A nanobody against growth arrest and DNA-damage-inducible protein-interacting protein 1

The surface this nanobody covers is a stretch of beta strands and neighbouring loops, with a little helix, on growth arrest and DNA-damage-inducible protein-interacting protein 1 from Rhodanobacteraceae. It sets a small hydrophobic patch among acidic and basic side chains. Every structure and effect described here rests on a computed view of the interface, not on measurement.

Target sequence: MASRDWIDIESFEAINDTEQFDRPDIPRVEAVLSGAPERDWQQFFLVRARALEQSHPGLKMEILADRLGFHTRAAHAQETCLLVHEAVQGTNQDYAAQKAAEEKRIADRNQEVQELIAKMKDINADWPPARPAE

Starting nanobody: QWQLVESGGGLVQAGGSLRLSCTASGFTVSNYHMGWYRQTAGNEREWVAFIWRDGSTSYADSVKGRFTISRDNAKNTVYLQMNSLKPEDTAVYYCAASRTYSYSSLHWGQGTPVTVSS

Modelled complex:
Amino acid sequence: MASRDWIDIESFEAINDTEQFDRPDIPRVEAVLSGAPERDWQQFFLVRARALEQSHPGLKMEILADRLGFHTRAAHAQETCLLVHEAVQGTNQDYAAQKAAEEKRIADRNQEVQELIAKMKDINADWPPARPAE
Amino acid sequence: QWQLVESGGGLVQAGGSLRLSCTASGFTVSNYHMGWYRQTAGNEREWVAFIWRDGSTSYADSVKGRFTISRDNAKNTVYLQMNSLKPEDTAVYYCAASRTYSYSSLHWGQGTPVTVSS
């Protein structure tokens, strides 16, 4: 049971590009995601991915549909997959926090509308106001 | 210059089927991640299905079990077989292609409209 708001990595698969002329120096791996992330999720992910790439040049994480691509050599694959997992999990936390804040903002506004409706009933019950003394 | 040309859209009753085609010119479809997106007015394009360079396929949850993407390398064409169509499948369907895993790298066709009547 996977949530649309929470993305898990289901598996990793190395890309066999040995016959391709445009192959990169460092091989590419795909993480198969539990679903295609929403746009806002991907924006949070991009921030985390760019930061991680500064300390890990050549990692080059990209998402298309339900797949996340990155580069690693076999000798570093375990460590790299854990870093990618951490970036995905951190993104899940960022996105969940944004959704919770949005839900609170919507709930607060809805309460304000209900208070305003009640206030208009009170105002209309006494409308028009009493005329000033002669 | 290279192009993606969609065809096969139209009006169909709920429960019906359509087969969309996307023919590429100027490049070979098997060298690209190929797929379909759809768009309704006022909304962002929604991913539907991909056939990756290696021939594996991925589907959005909303279409799994109903839609099938396939590739005919001899005709340089990608297909989307759409079965058990619902009114919520009504959209303009766009063929998309990329060599990378980046949404910003997608090249788009002009789109083919699909209307599913209730």
């Amino acid at each position: 049971m996977a949530s649309r708001d929470w993305i898990d990595i289901e598996s990793f698969e190395a890309i066999n590009d040995t016959e391709q002329f445009d192959r990169p120096d460092i091989p590419r791996v795909e993480a198969v995601l539990s679903g295609a992330p929403e746009r806002d999720w991907q924006q949070f992910f991009l921030v985390r991915a760019r930061a991680l790439e500064q300390s890990h040049p050549g990692l080059k994480m990209e998402i298309l549909a339900d797949r996340l691509g990155f580069h690693t050599r076999a000798a570093h694959a375990q460590e790299t997959c854990l870093l990618v997992h951490e970036a995905v999990q951190g993104t899940n936390q960022d996105y969940a926090a944004q959704k919770a804040a949005e839900e609170k903002r919507i709930a607060d506004r809805n309460q304000e509308v209900q208070e305003l409706i009640a206030k208009m009933k009170d105002i209309n019950a006494d409308w028009p106001p009493a005329r000033p003394a002669e | 210059q290279w192009q993606l040309v969609e065809s096969g859209g139209g009006l169909v009753q709920a429960g019906g089927s359509l087969r969309l085609s996307c023919t590429a010119s100027g490049f070979t479809v098997s060298n690209y991640h190929m797929g379909w997106y759809r768009q309704t007015a006022g909304n962002e394009r929604e991913w539907v299905a991909f056939i990756w360079r290696d021939g594996s396929t991925s589907y959005a949850d909303s279409v799994k079990g109903r839609f099938t993407i396939s590739r005919d390398n001899a005709k340089n064409t990608v297909y989307l077989q759409m079965n058990s169509l619902k009114p919520e499948d009504t959209a303009v369907y766009y063929c998309a292609a990329s060599r990378t895993y980046s949404y910003s790298s997608l090249h788009w066709g002009q789109g083919t409209p699909v209307t599913v009547s209730s």

Numbering is sequential along each chain, with no antibody scheme applied. At the start, the binder's W47, F50 and W52 together cover target A36 and L64 through R67, while its S56 and S58 hydrogen-bond to target R67 and D66. Binder Y101 lies against target R28 and E30, and binder E44, D61 and R99 form salt bridges with target R39, R4 and D22. Each trial makes one or two swaps in the template, meaning the best design so far.

1. The thing to know about W52S/Y103W is that it leaves the predicted interaction about the same. In CDR2, serine gives up the tryptophan's packing on target L64, A65 and R67. In CDR3, a tyrosine that only grazed the target becomes a tryptophan spread across its E30, E62 to L64 and R67 to G69, and the binder shifts. The gain may offset the loss, but neither swap is kept.

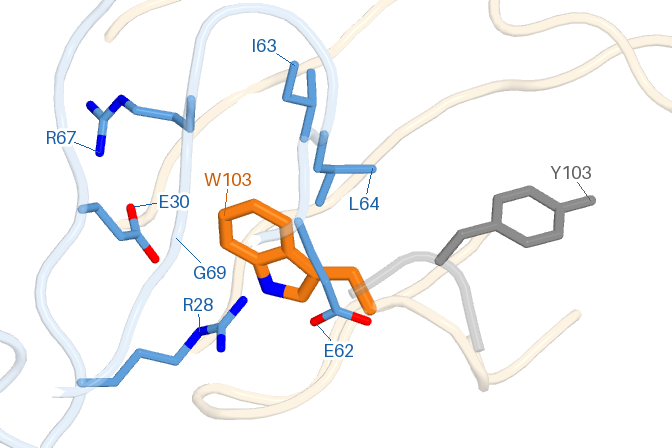
Y103W near target E30, E62, L64 and R67, with the old binder laid onto the new pose, the old side chain gray, the new one orange and target residues blue. Here and below, any dashes link polar atoms that lie close in one sampled model; the discussion ignores those that don't recur across predictions.

2. Let's talk about T100Y/S102Y. It hurts predicted binding. Both small CDR3 residues sit at the edge of contact with target E62 and L64, and with two tyrosines there the binder has no reliable placement. The rings may crowd the loop, though there are no contacts to check that against.

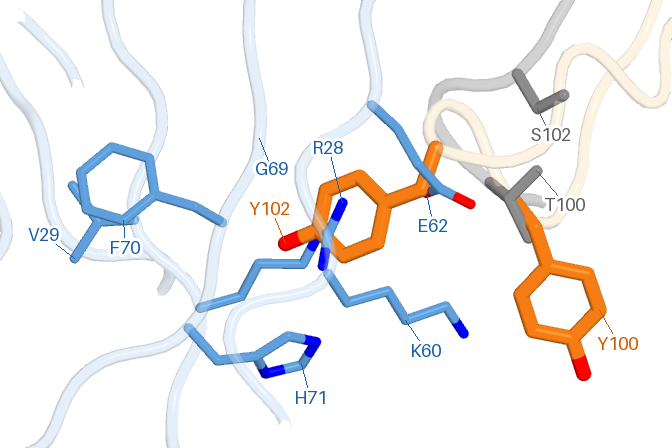
T100Y/S102Y laid onto the earlier design's pose, near target R28, K60, E62 and H71.

3. N31F/S102K leaves the binder's predicted hold tighter than the template's. Position 31, in CDR1, makes no lasting contact before or after. In CDR3, the lysine packs against target E62, which serine hardly reached. A long, positive side chain suits that acidic neighbour and is the likelier contributor, though it is not tested alone. Both swaps enter the template.

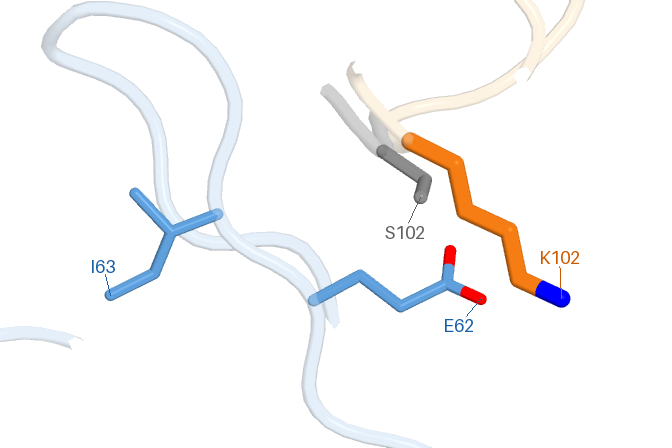
S102K beside target E62 and I63.

4. Carrying S58N/L106I, the modelled complex appears far less stable than the template. In the template, S58 of CDR2 hydrogen-bonds to target D66 and R67, and L106 of CDR3 rests on target L64. The variant finds no convincing position. Both swaps are chemically modest, which suggests that at least one site is particular about shape.

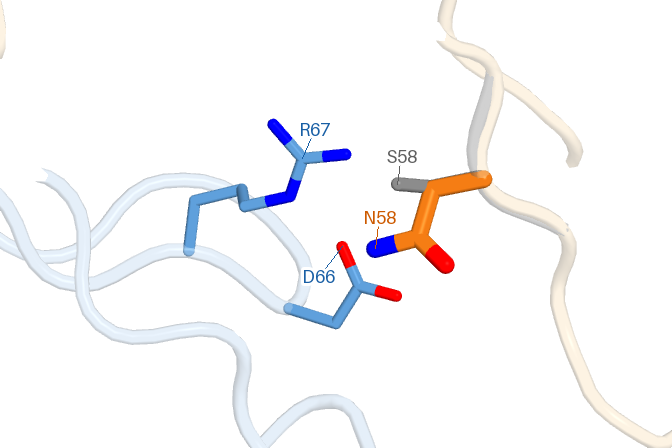
S58N laid onto the earlier design's pose, beside target D66 and R67.

5. In this model, W52H/K102I appears to leave the binder much worse at binding. Histidine offers less surface than the tryptophan that covered target L64, A65 and R67, and isoleucine removes the positive charge beside target E62. Either loss could matter, and the docking is too uncertain to separate them.

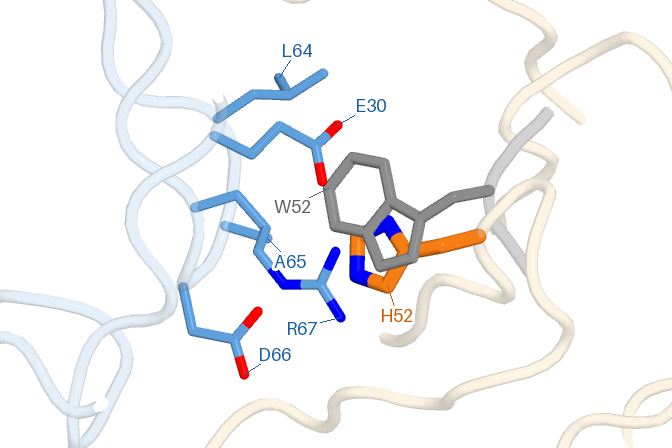
W52H with target E30 and L64 through R67.

6. The thing to know about S58R/Y103L is that it greatly weakens the predicted interaction, leaving no well-defined complex. Binder Y103 only brushes target L64, whereas S58 bonds to target D66 and R67. Arginine might seem a good partner for the aspartate, but it also brings bulk and positive charge next to the target's arginine, a plausible source of trouble.

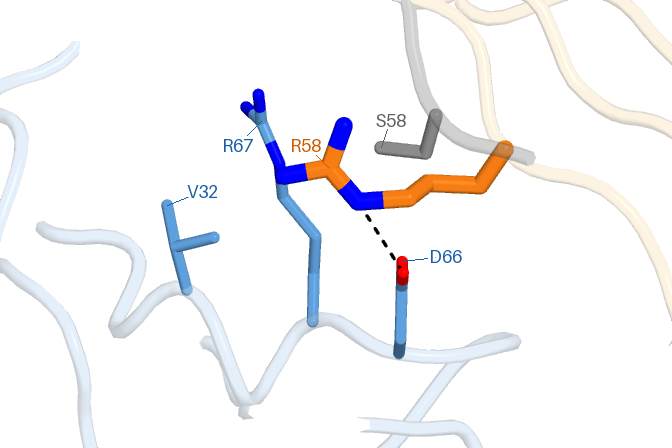
S58R with target V32, D66 and R67.

7. Let's talk about D54N. It helps predicted binding a great deal. The CDR2 aspartate sat close to target E30, negative against negative. Asparagine is nearly the same size but neutral and able to donate hydrogen bonds, and it both bonds to and lies against target E13. Elsewhere, binder F31 settles onto target Q20 and the R99 backbone bonds to target R28, although binder R53 now approaches that same arginine. This lone swap earns the credit, probably by relieving repulsion, and it joins the template.

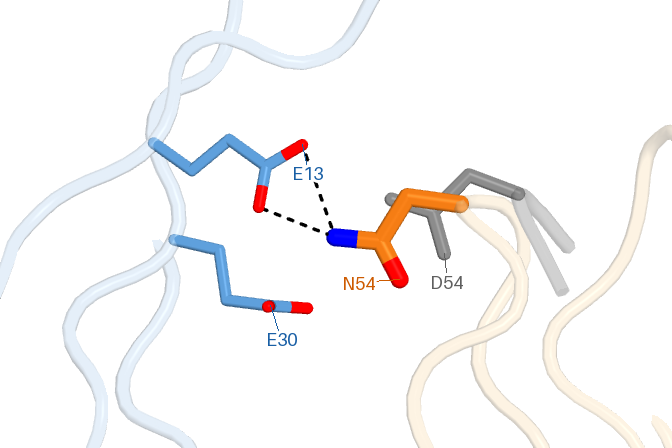
D54N with target E13 and E30.

8. F31L/F50M leaves the predicted hold on the target about as it was. Leucine in CDR1 keeps only a trace of the contact with target Q20, while methionine in CDR2 retains target L64 and lets go of A65. Neither aromatic ring seems essential when another hydrophobic side chain replaces it. The template is unchanged.

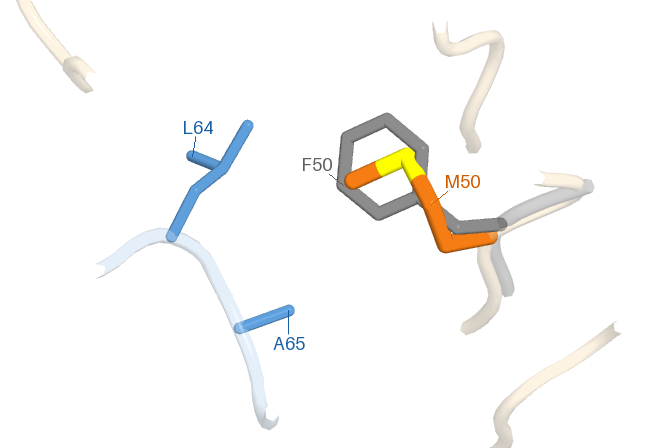
F50M beside target L64 and A65.

9. With F31I/Y101F, the computed complex looks less stable than the template. Isoleucine leaves target Q20 and just skims F21. Phenylalanine keeps much of the CDR3 tyrosine's broad packing, but loses the hydrogen bond to target E30 and the main-chain bonds to target E62 and I63. Since trial 8 tolerated less contact at position 31, the missing hydroxyl is the stronger suspect.

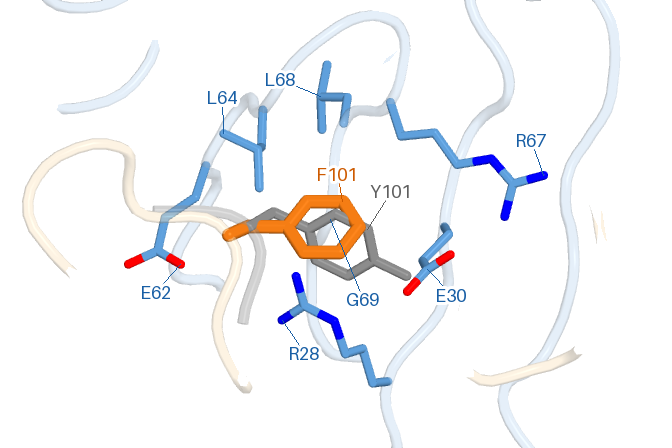
Y101F among target R28, E30, E62, L64 and R67.

10. In this model, L106T appears to make the nanobody a worse binder. Leucine lies against target L64, and the shorter, more polar threonine holds no steady contact. Binder W47 picks up target D66 without making up the difference. As a single swap, this argues that hydrophobic cover from position 106 is worth having.

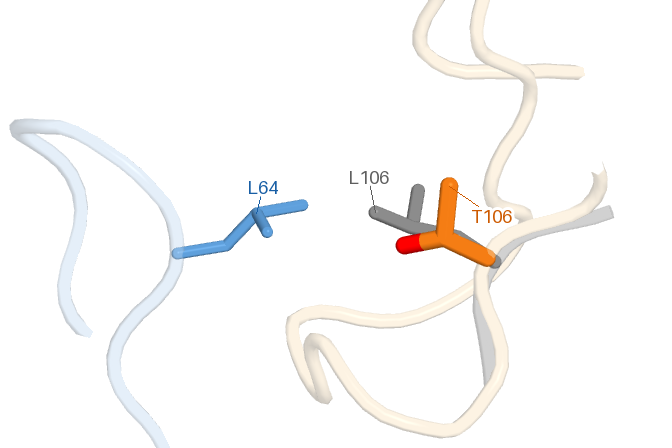
L106T beside target L64.

11. The thing to know about F31S/Y101K is that it weakens the predicted interaction. Serine scarcely reaches target Q20. Lysine abandons the tyrosine's seat among target E30, E62 and L64 and instead pairs backbone to backbone with target D22, which loses its salt bridge to binder R99. A positive charge seems no substitute for the ring, despite the nearby glutamates.

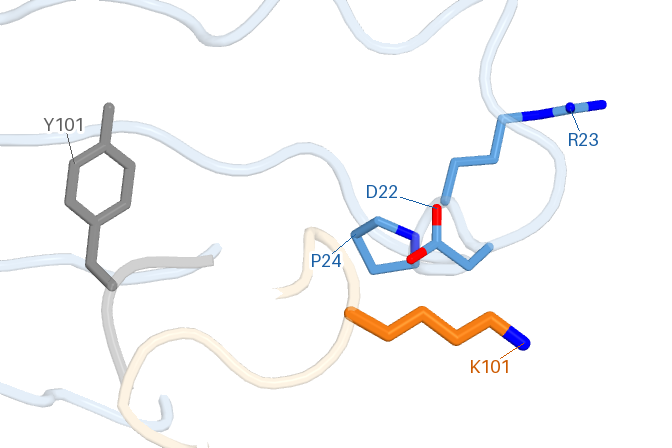
Y101K near target D22, R23 and P24, with the old binder laid onto the new pose.

12. Let's talk about F31H/W52E. It badly hurts predicted binding, and no trustworthy arrangement of the two chains emerges. Histidine replaces the ring on target Q20, while glutamate puts a charge where tryptophan covered target L64, A65 and R67. Pairing with that arginine might not repay the lost hydrophobic cover, and unlike in trial 1, no new tryptophan is there to compensate.

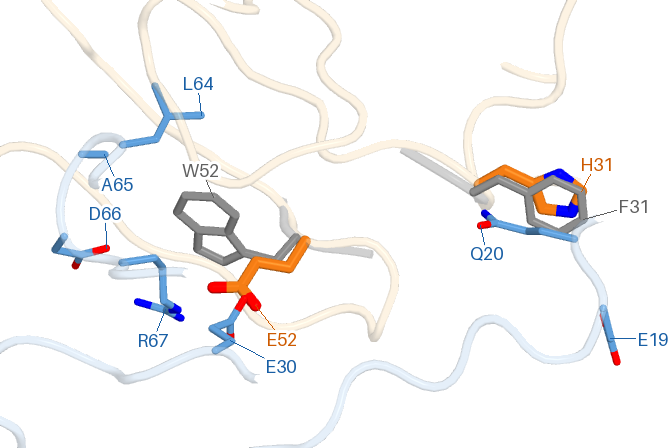
F31H/W52E laid onto the earlier design's pose, near target Q20, E30, L64 and R67.

13. Y101I/K102R leaves the modelled hold far looser than the template's. Arginine gains a salt bridge to target E62, where lysine only packed, but also comes near the positive target K60. Isoleucine still touches target E30, L64 and R67, yet makes none of the tyrosine's hydrogen bonds. Binder F31 and W52 also slip off target Q20 and L64, so one new ion pair apparently cannot cover the wider losses.

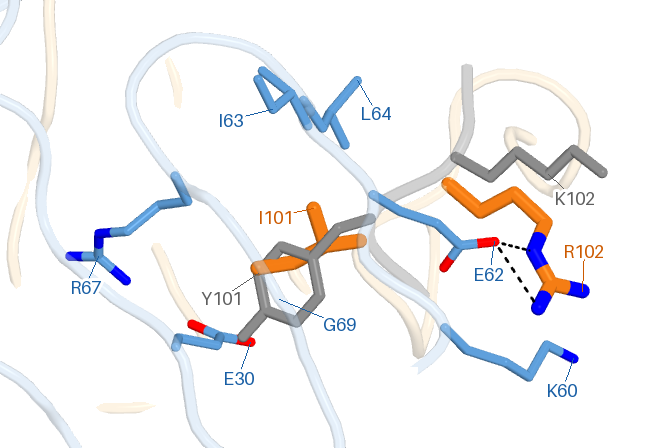
Y101I/K102R with target E30, K60, E62, L64 and R67.

14. Carrying S58D/R99S, the complex is predicted to be much less stable, and its geometry is unresolved. Aspartate sets a negative charge by target D66, to which serine had bonded. In CDR3, losing the arginine removes the side chain that packed and formed a salt bridge with target D22. Both swaps look electrostatically unfavorable, and their shares cannot be told apart.

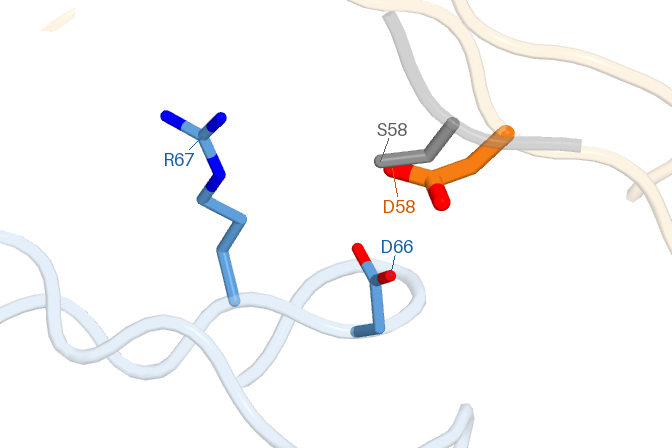
S58D beside target D66 and R67.

15. In this model, S56Y/T57V appears to leave the binder worse at engaging the target. CDR2 position 57 only grazes target R67 with either side chain. Tyrosine at 56 loses the serine's hydrogen bond to that arginine, and the bond from binder S58 to it goes too. Small hydroxyl side chains seem to suit this edge better than a large ring.

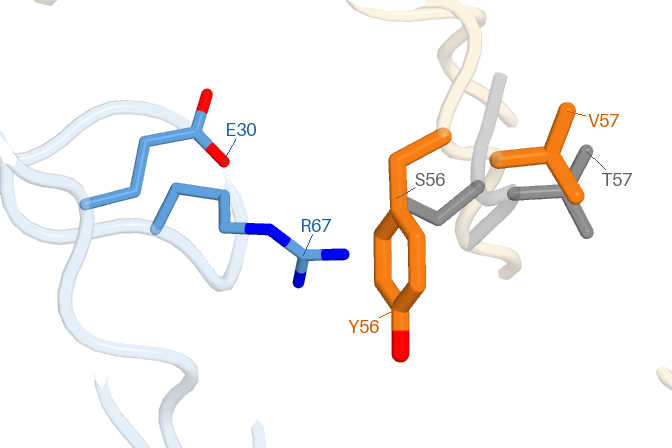
S56Y/T57V with target E30 and R67.

16. The thing to know about S56N/Y101P is that it sharply weakens the computed interaction, so that the binder cannot be placed with confidence. Asparagine replaces a serine bonded to target R67. Proline removes the tyrosine's ring and hydroxyl, lacks an amide hydrogen and constrains the loop, which could spoil the backbone pairing with target I63.

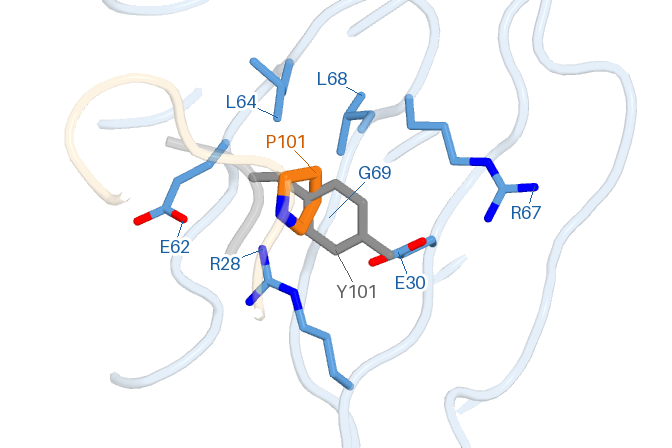
Y101P among target R28, E30, E62, L64 and R67.

17. R53K/T100R leaves the predicted hold tighter than the template's. In CDR2, lysine keeps the hydrogen bond to the backbone of target N16 without the arginine's close approach to target R28. In CDR3, a barely engaged threonine becomes an arginine that forms a salt bridge with target E62, despite target K60 nearby. Binder N54 adds a bond to target E30, while Y103 comes off target L64. Either swap may improve the charge match, and both are carried forward.

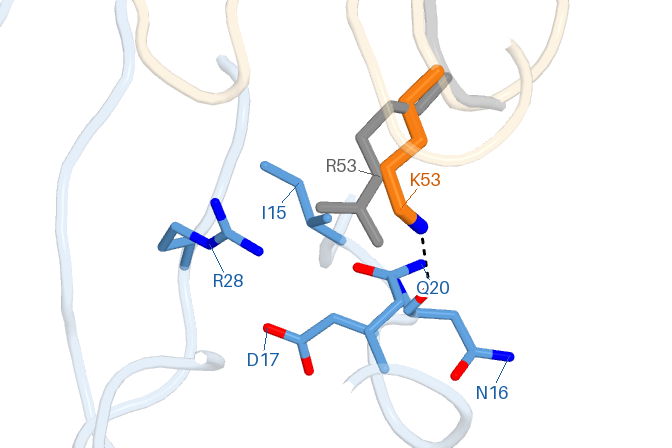
R53K with target I15, N16, D17, Q20 and R28.

18. With F50L/R100Q, the modelled complex appears far less stable than the template. Leucine keeps target L64 but loses A65, and neutral glutamine gives up the salt bridge to target E62. Hydrogen bonds from binder N54, S58 and R99 to target E30, R67 and R28 also disappear. Methionine at 50 shed the same alanine contact without evident cost in trial 8, which points toward R100Q without proving it.

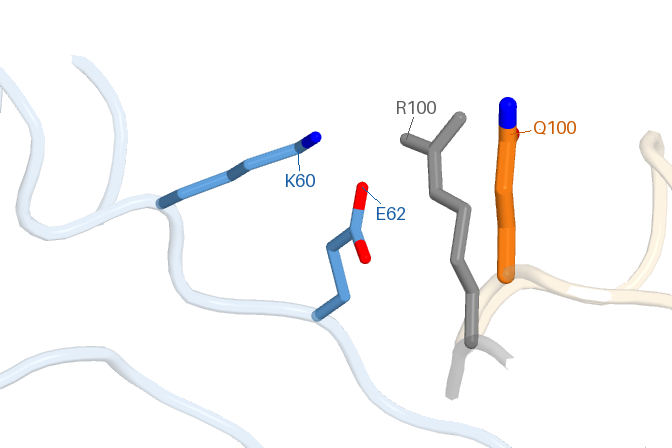
R100Q beside target K60 and E62.

The best design overall is that of trial 17, carrying N31F/R53K/D54N/T100R/S102K. It is predicted to bind far better than the start, with moderate confidence in the modelled interface.

Final nanobody: QWQLVESGGGLVQAGGSLRLSCTASGFTVSFYHMGWYRQTAGNEREWVAFIWKNGSTSYADSVKGRFTISRDNAKNTVYLQMNSLKPEDTAVYYCAASRRYKYSSLHWGQGTPVTVSS

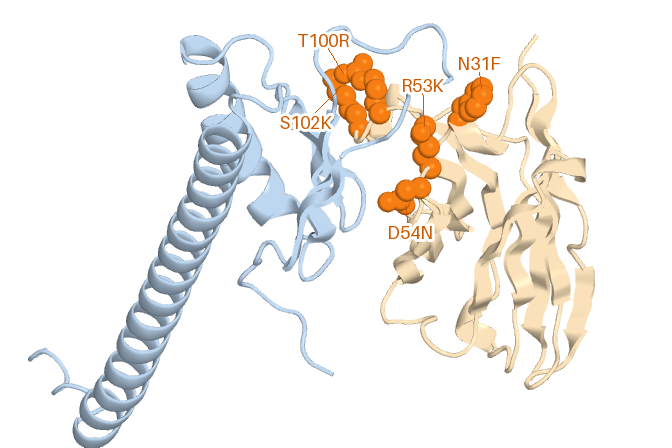
The whole final complex, with the target pale blue, the binder pale orange and the side chains that differ from the start as orange spheres.

The predictions favor a binder that covers the target's hydrophobic patch and matches the charges around it. Binder W47, F50, W52 and L106 supply the cover over target L64 and A65. Methionine appears acceptable at 50, threonine at 106 is costly, and W52 is replaced without penalty only alongside a new tryptophan at 103. Tyrosine is preferred at binder position 101, where it combines broad packing, a hydrogen bond to target E30 and backbone pairing with target I63. Every variant lacking it fares worse, though each carries a second swap.

Around that core, the clearest preference is for neutral asparagine over aspartate at binder position 54, facing target E13 and E30. Paired swaps also support long, positive side chains at 100 and 102 near target E62, lysine at 53 by target N16, and small serines at 56 and 58 for target D66 and R67. The predictions argue against placing acids beside the target's acids, enlarging those serines, putting tyrosines at both 100 and 102, or uncovering target L64.